Designing a minibinder against a bacterial DUF1203 protein

How can a small helical protein fit a surface where charged and nonpolar groups lie side by side? This site on a bacterial DUF1203 domain-containing protein mixes basic and acidic side chains with aromatic rings, prolines and methionines. Covering a nonpolar patch is generally rewarding, whereas taking a charged group away from water is costly unless it finds a partner.

The target sequence: MHFRITGLPAEPFAELFTLSDEALWERRAMRVTADRAHAYPCRVSLTDAEPGQSLILLNYEHQPANSPFRSTYAIYIREGEQQFDRMDDVPDQLRRRLLSVRGFDVQGMLRDADVAQGTALEPVIDRLFADEQIAYLHIHMAKPGCYAARVDRA

The starting binder, 91 residues long: MSDEERRRQEFLEFMKEEMVEQGKLDPDEPPEAAASYPPLLHYVAQEVEEEALEETGGDAEAAAQVALDAHDSDAFDARFRAVRREYLRRR

Predicted structure:
Amino acid sequence: MHFRITGLPAEPFAELFTLSDEALWERRAMRVTADRAHAYPCRVSLTDAEPGQSLILLNYEHQPANSPFRSTYAIYIREGEQQFDRMDDVPDQLRRRLLSVRGFDVQGMLRDADVAQGTALEPVIDRLFADEQIAYLHIHMAKPGCYAARVDRA
Amino acid sequence: MSDEERRRQEFLEFMKEEMVEQGKLDPDEPPEAAASYPPLLHYVAQEVEEEALEETGGDAEAAAQVALDAHDSDAFDARFRAVRREYLRRR
Repeated sequence: MHFRITGLPAEPFAELFTLSDEALWERRAMRVTADRAHAYPCRVSLTDAEPGQSLILLNYEHQPANSPFRSTYAIYIREGEQQFDRMDDVPDQLRRRLLSVRGFDVQGMLRDADVAQGTALEPVIDRLFADEQIAYLHIHMAKPGCYAARVDRA
Repeated sequence: MSDEERRRQEFLEFMKEEMVEQGKLDPDEPPEAAASYPPLLHYVAQEVEEEALEETGGDAEAAAQVALDAHDSDAFDARFRAVRREYLRRR
């Protein structure tokens, strides 16, 4: 089947990059500088920051559904990112990692889940979406636990 | 110390206190260590997961099991602490 993976839209975060460090801290956000590859996975473009790049760490409500599964977690974003939005294309950020894949219905209730290496993500997407009650998937990093991406049927 | 630096230090000390209470940080580590935990966890976890793929010849199911076992190992914790010491030493 065909699927669409999306990162977060960039527009809601644009103001954060204009704020002082003090103003960011008032929002429980902080500016950081990447010190090594593959340590700072950005959630808009679904790319890892390169050493020396500036980022913002902030709390984000990645599951806003009116359900018991409403959830927030810390994410990284970079200035000037373009939202990853591709059909049948798994970004390298996900390919290289072990993933927790969570299937939600239209009420935002968790119906099924799996753990998979990103190199074998497509079969997991196909299996989960075989359940017609699953409306979308959320991908989290398995060990750190943080939200990464959304998957829709395309 | 500027007001900005003071507020940053206060935030880092708050995060440290929470992480020490949860057993994720040692009490004798500097407050800056609290900010290092998320990115260094991403880094070490990703390295272990790629190593699992190499070890299993790209067999994704076998690699997932190897990675899961490695995530819960004492070797992972030791590796994570070593990377964090190196990170903090550069600061």

All structures and outcomes here are computed predictions, and none has been confirmed by experiment. Each trial makes its substitutions in the running best binder and is judged against it.

Trial 1. What does P38L, in the binder's second helix, do to the starting design? Result: it is computed to be favorable. The proline only grazes target Y76, while leucine rests against both Y76 and C146. Binder H42 also gains contacts with target M141 and C146. The larger nonpolar side chain probably fills this patch better and helps seat the histidine. P38L enters the running best.

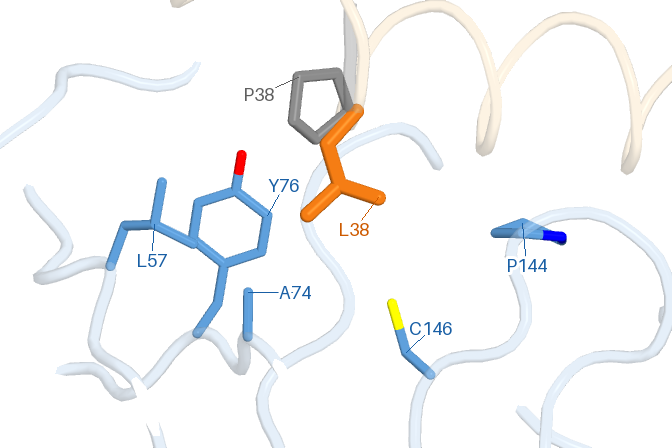
P38L is shown with target L57, A74, Y76, P144 and C146, with the old side chain gray, the new one orange and target residues blue. The close-ups each come from a single predicted structure, whose polar contacts are dashed; the description keeps to bonds found in a majority of the models.

Trial 2. How does A67M in the third helix fare? Result: it is computed to be neutral and is not kept. Methionine lies against target L98 and Q117, which alanine hardly reaches. Other contacts shift both ways: binder H71 gains target L98, for example, while binder E49 loses a backbone hydrogen bond to target Q117. The gains and losses may cancel.

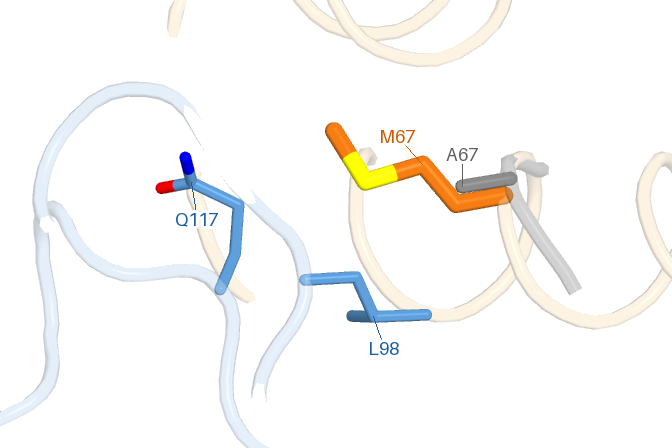
A67M is shown with target L98 and Q117.

Trial 3. What follows from making P39D and L41V together in the second helix? Result: the pair is computed to be unfavorable and is dropped. Aspartate adds a hydrogen bond to target Y40 and a backbone hydrogen bond to target Y76, but brings its negative charge near target D35. Valine keeps leucine's contact with target P144 and loses K143. Charge repulsion, lost packing or both could be responsible.

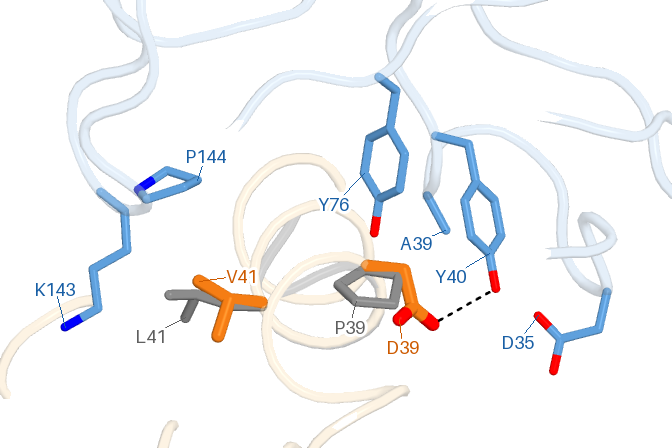
P39D and L41V appear with target D35, A39, Y40, Y76, K143 and P144.

Trial 4. What happens when H42G removes a side chain from the second helix? Result: the removal is computed to be unfavorable, so histidine stays. It nestles among target A39, P41, M141, P144 and C146, whereas glycine merely brushes P144. Binder L38 also moves off target Y76 and C146 and onto P144. The ring seems to organize this region, and glycine may also loosen the helix.

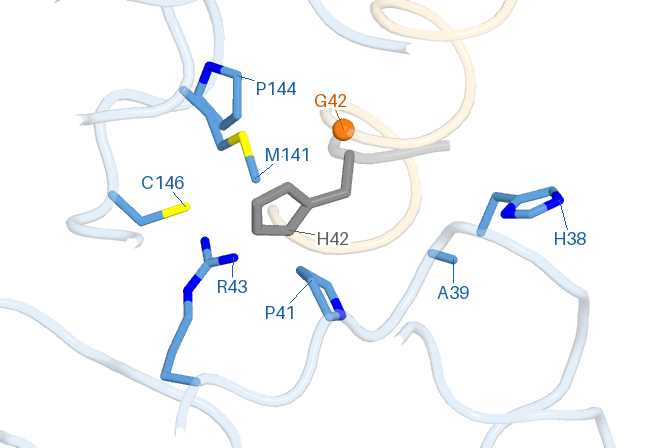
H42G is shown among target residues including A39, P41, M141, P144 and C146.

Trial 5. What is the effect of F11A in the first helix? Result: the effect is computed to be neutral, and phenylalanine is retained. Its ring touches target W25, R28 and M30, while alanine meets target D21 instead. The contacts do not explain why giving up so much packing costs so little.

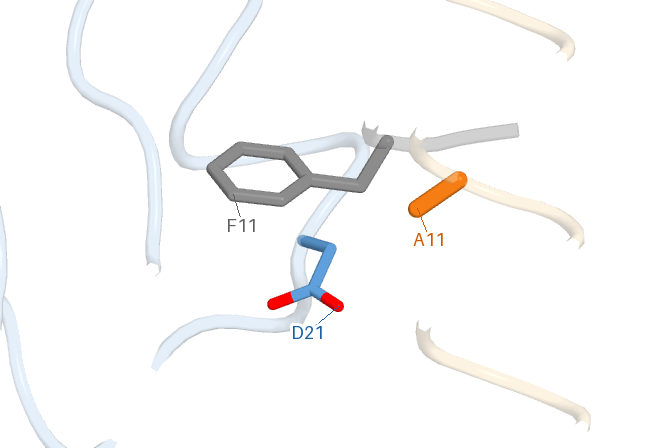
F11A is shown with target D21, with the old binder laid onto the new pose.

Trial 6. How does the design respond to E50Y in the second helix? Result: this substitution is computed to make little difference and is not adopted. Glutamate forms a salt bridge with target R96, and tyrosine keeps the contact without the charge pairing. An aromatic ring against arginine may be a fair exchange, or the bridge may contribute little.

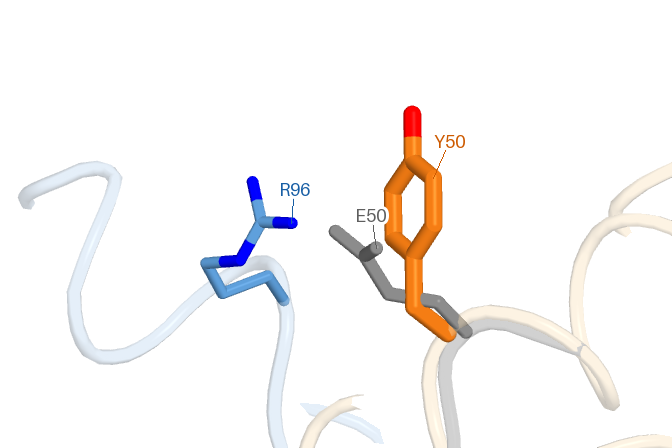
E50Y appears beside target R96.

Trial 7. What comes of combining H42R in the second helix with A63Q in the third? Result: the combination is computed to be strongly unfavorable and is discarded. Beforehand, binder H42 sits in the patch around target P41 and P144, and binder A63 touches target Q117. Afterward, the binder cannot be placed reliably, so new contacts cannot be read. A long, charged arginine may fit the histidine's space poorly, but glutamine could also contribute.

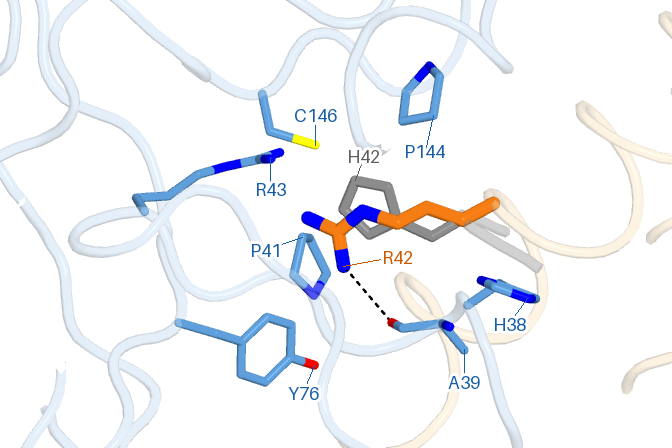
H42R is shown with target H38, A39, P41, R43, Y76, P144 and C146.

Trial 8. What does a negative charge do when Q46D puts it in the second helix? Result: the change is computed to be neutral, leaving the running best as it is. Glutamine contacts target H38, R96 and R97. Aspartate keeps H38 and forms a salt bridge with R96, but binder E50 loses its own bridge to that arginine. One charge pair apparently just replaces another.

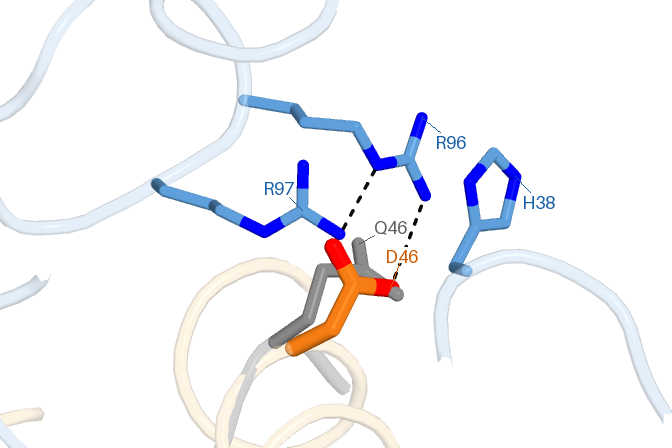
Q46D is shown with target H38, R96 and R97.

Trial 9. What about an aromatic ring at the same position, Q46Y? Result: it too is computed to be neutral and is set aside. Tyrosine preserves the contacts with target H38 and R97 but not R96. Since glutamine, aspartate and tyrosine fare alike, this position seems to have no sharp chemical preference.

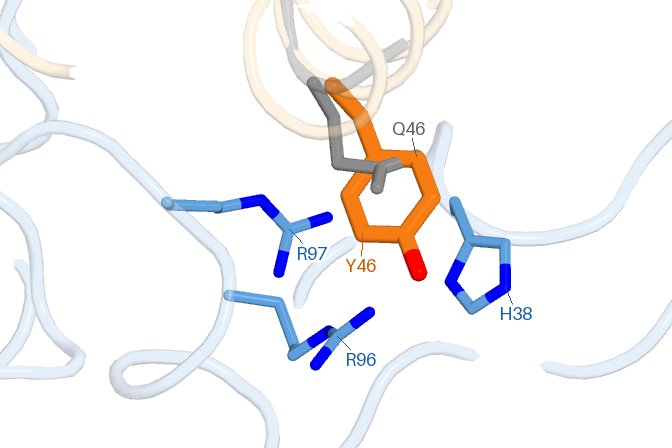
Q46Y appears with target H38, R96 and R97.

Trial 10. How does P39S in the second helix compare with the running best? Result: it is computed to be favorable and is carried forward. Serine keeps proline's contacts with target A39 and Y40, adding a hydrogen bond to Y40 and a backbone hydrogen bond to target Y76. Unlike proline, it has a hydroxyl and a backbone NH to offer. Binder Y87 and R91 also gain a hydrogen bond and a salt bridge, respectively, to target D35. Aspartate makes the same two local bonds in trial 3, so serine's advantage may be its lack of charge, although L41V clouds that comparison.

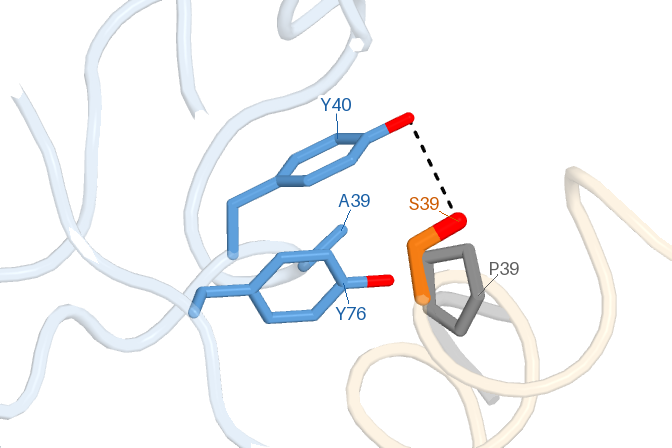
P39S is shown with target A39, Y40 and Y76.

Trial 11. What happens when R7E reverses a charge in the first helix? Result: the reversal is computed to be unfavorable, and arginine stays. Binder R7 lies against target E22 and W25, forming a salt bridge with E22. Glutamate pairs with target R28 instead, binder E4 comes near the similarly charged target E26, and binder F11 and M15 lose target M30. The new bridge seems to come with a poorer placement of the helix.

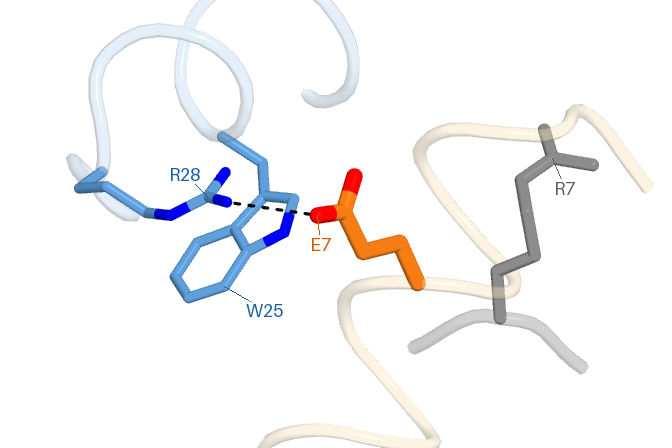
R7E is shown with target W25 and R28, with the old binder overlaid on the new pose.

Trial 12. What is the effect of R91K at the binder's C-terminal end? Result: the swap is computed to be neutral and is not retained. Both side chains form a salt bridge with target D35, which suggests that either positive group serves here.

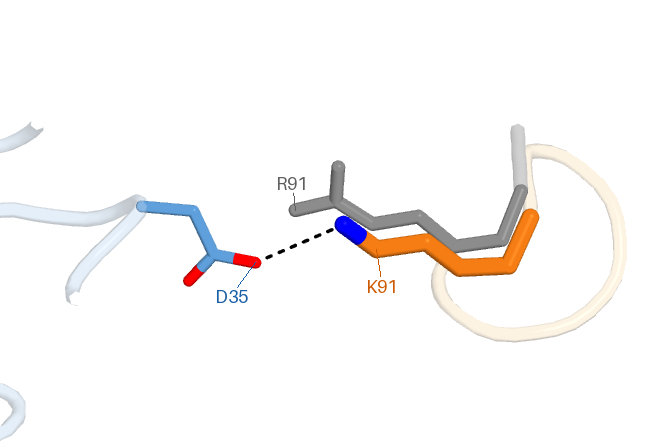
R91K appears beside target D35.

Trial 13. How do A35S in the second helix and A67I in the third fare together? Result: they are computed to be unfavorable, and neither is kept. Serine touches target M30 just as alanine does. Isoleucine makes fuller contact with target L98, but binder A63 loses target Q117 and binder L68 loses target V115. The branched side chain may displace its neighbors, though its effect cannot be separated from serine's.

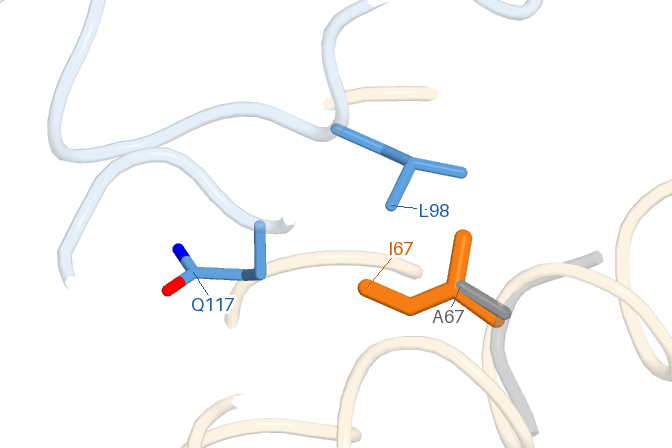
A67I is shown with target L98 and Q117.

Trial 14. What do L12K in the first helix and A60E in the third do jointly? Result: this pair is computed to be strongly unfavorable and is rejected. Glutamate settles against target Q117, T119 and A120, which alanine only skims, and hydrogen bonds to T119. Leucine's faint contact with target M30 gives way to a lysine with no consistent partner, while binder R7 and F11 lose packing against target E22 and M30, respectively. Losing leucine might unsettle the first helix, or glutamate might pay for shedding water; neither substitution is tested alone.

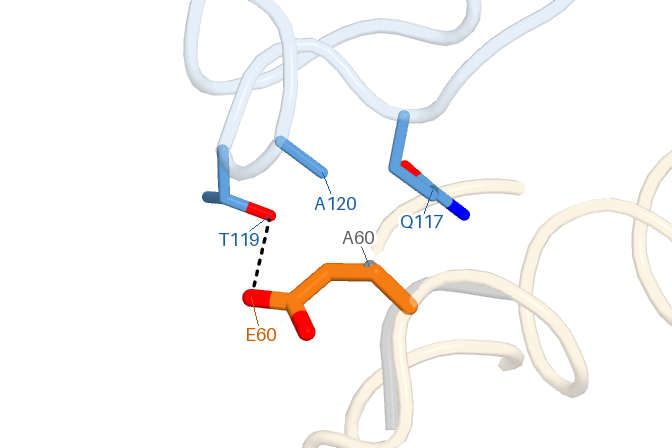
A60E is shown with target Q117, T119 and A120.

Trial 15. What follows from R7N in the first helix together with F76Y in the fourth? Result: the two are computed to be unfavorable, so the running best stands. Asparagine scarcely reaches target E22 and cannot replace arginine's salt bridge, while either ring at binder position 76 rests on target K143. Given trial 11, losing arginine is the likelier cause, though the added hydroxyl is not ruled out.

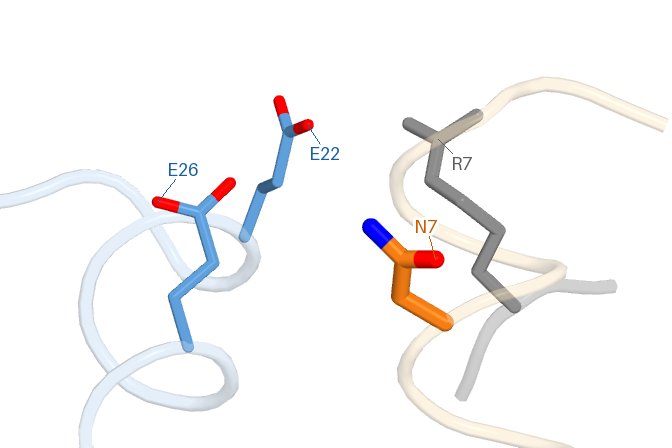
R7N is shown with target E22 and E26, with the old binder laid onto the new pose.

Trial 16. How does the second helix respond to A45Q? Result: the substitution is computed to be strongly unfavorable, and alanine remains. Its methyl group fits against target K143 and P144, whereas glutamine touches only P144. Binder L38, H42 and Y43 also lose target C146, P144 and A39, respectively. The longer polar side chain probably lacks room and pries the helix away.

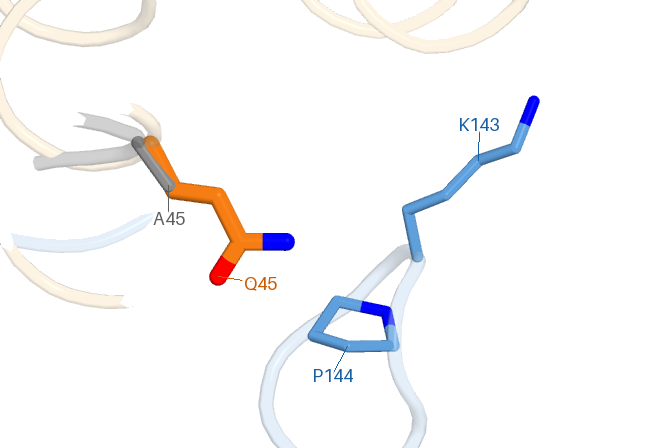
A45Q appears with target K143 and P144.

Trial 17. What comes of pairing F14M in the first helix with Y43E in the second? Result: the pair is computed to be favorable, and both join the running best. Tyrosine touches target R36 and A39; glutamate gives up A39 but adds a salt bridge to R36. Methionine makes much less contact with target R28 than phenylalanine does, and binder E18 now pairs with that arginine. Binder S39 also gains a hydrogen bond to target R36. Better charge matching plausibly explains the gain, but neither substitution can be credited alone.

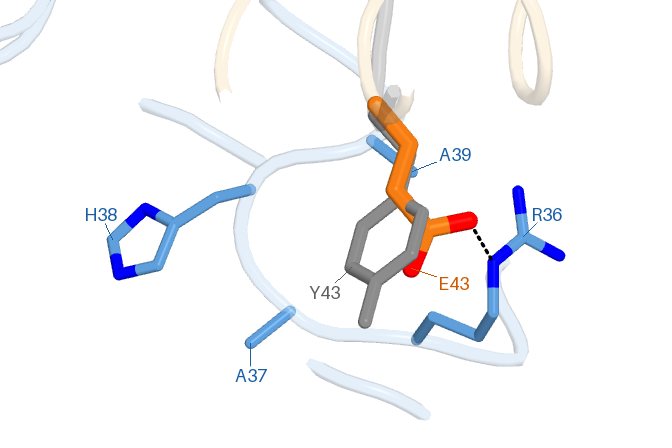
Y43E is shown with target R36, A37, H38 and A39.

The best design overall carries F14M, P38L, P39S and Y43E. Together they are computed to be strongly favorable relative to the start, and the interface is predicted with confidence.

Its sequence: MSDEERRRQEFLEMMKEEMVEQGKLDPDEPPEAAASYLSLLHEVAQEVEEEALEETGGDAEAAAQVALDAHDSDAFDARFRAVRREYLRRR

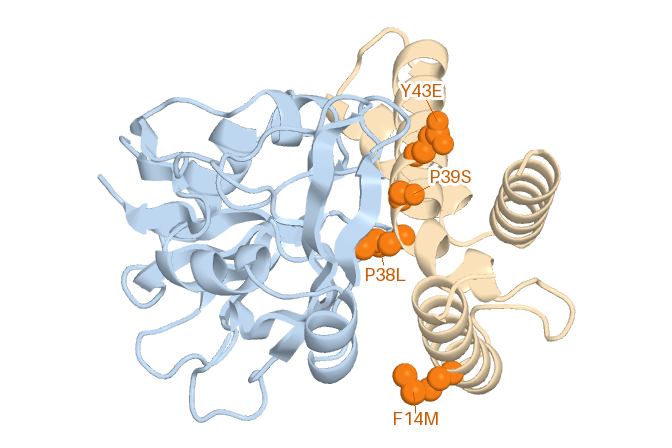
The whole final complex is shown with the target pale blue, the binder pale orange and the side chains changed by F14M, P38L, P39S and Y43E as orange spheres.

The predictions favor an interface centered on the binder's second helix. They prefer a nonpolar leucine at position 38 against target Y76 and C146, and a small, uncharged hydrogen-bonding residue at 39 beside target Y40. Histidine suits position 42, among target P41, M141, P144 and C146, while a small alanine suits 45, against target K143 and P144.

Around that center, the predictions favor complementary charges: binder R7 with target E22 and, less directly supported, binder E43 with target R36 and binder E18 with target R28. Arginine and lysine serve equally at binder position 91, opposite target D35. Binder positions 11, 46 and 50 tolerate the substitutions tried, and extra bulk at 67 brings no computed benefit. The changes to avoid are removing the ring at 42, putting a long polar side chain at 45 and reversing the charge at 7. Paired trials also counsel caution with an acid at 39, arginine at 42 and new charges at 12 and 60.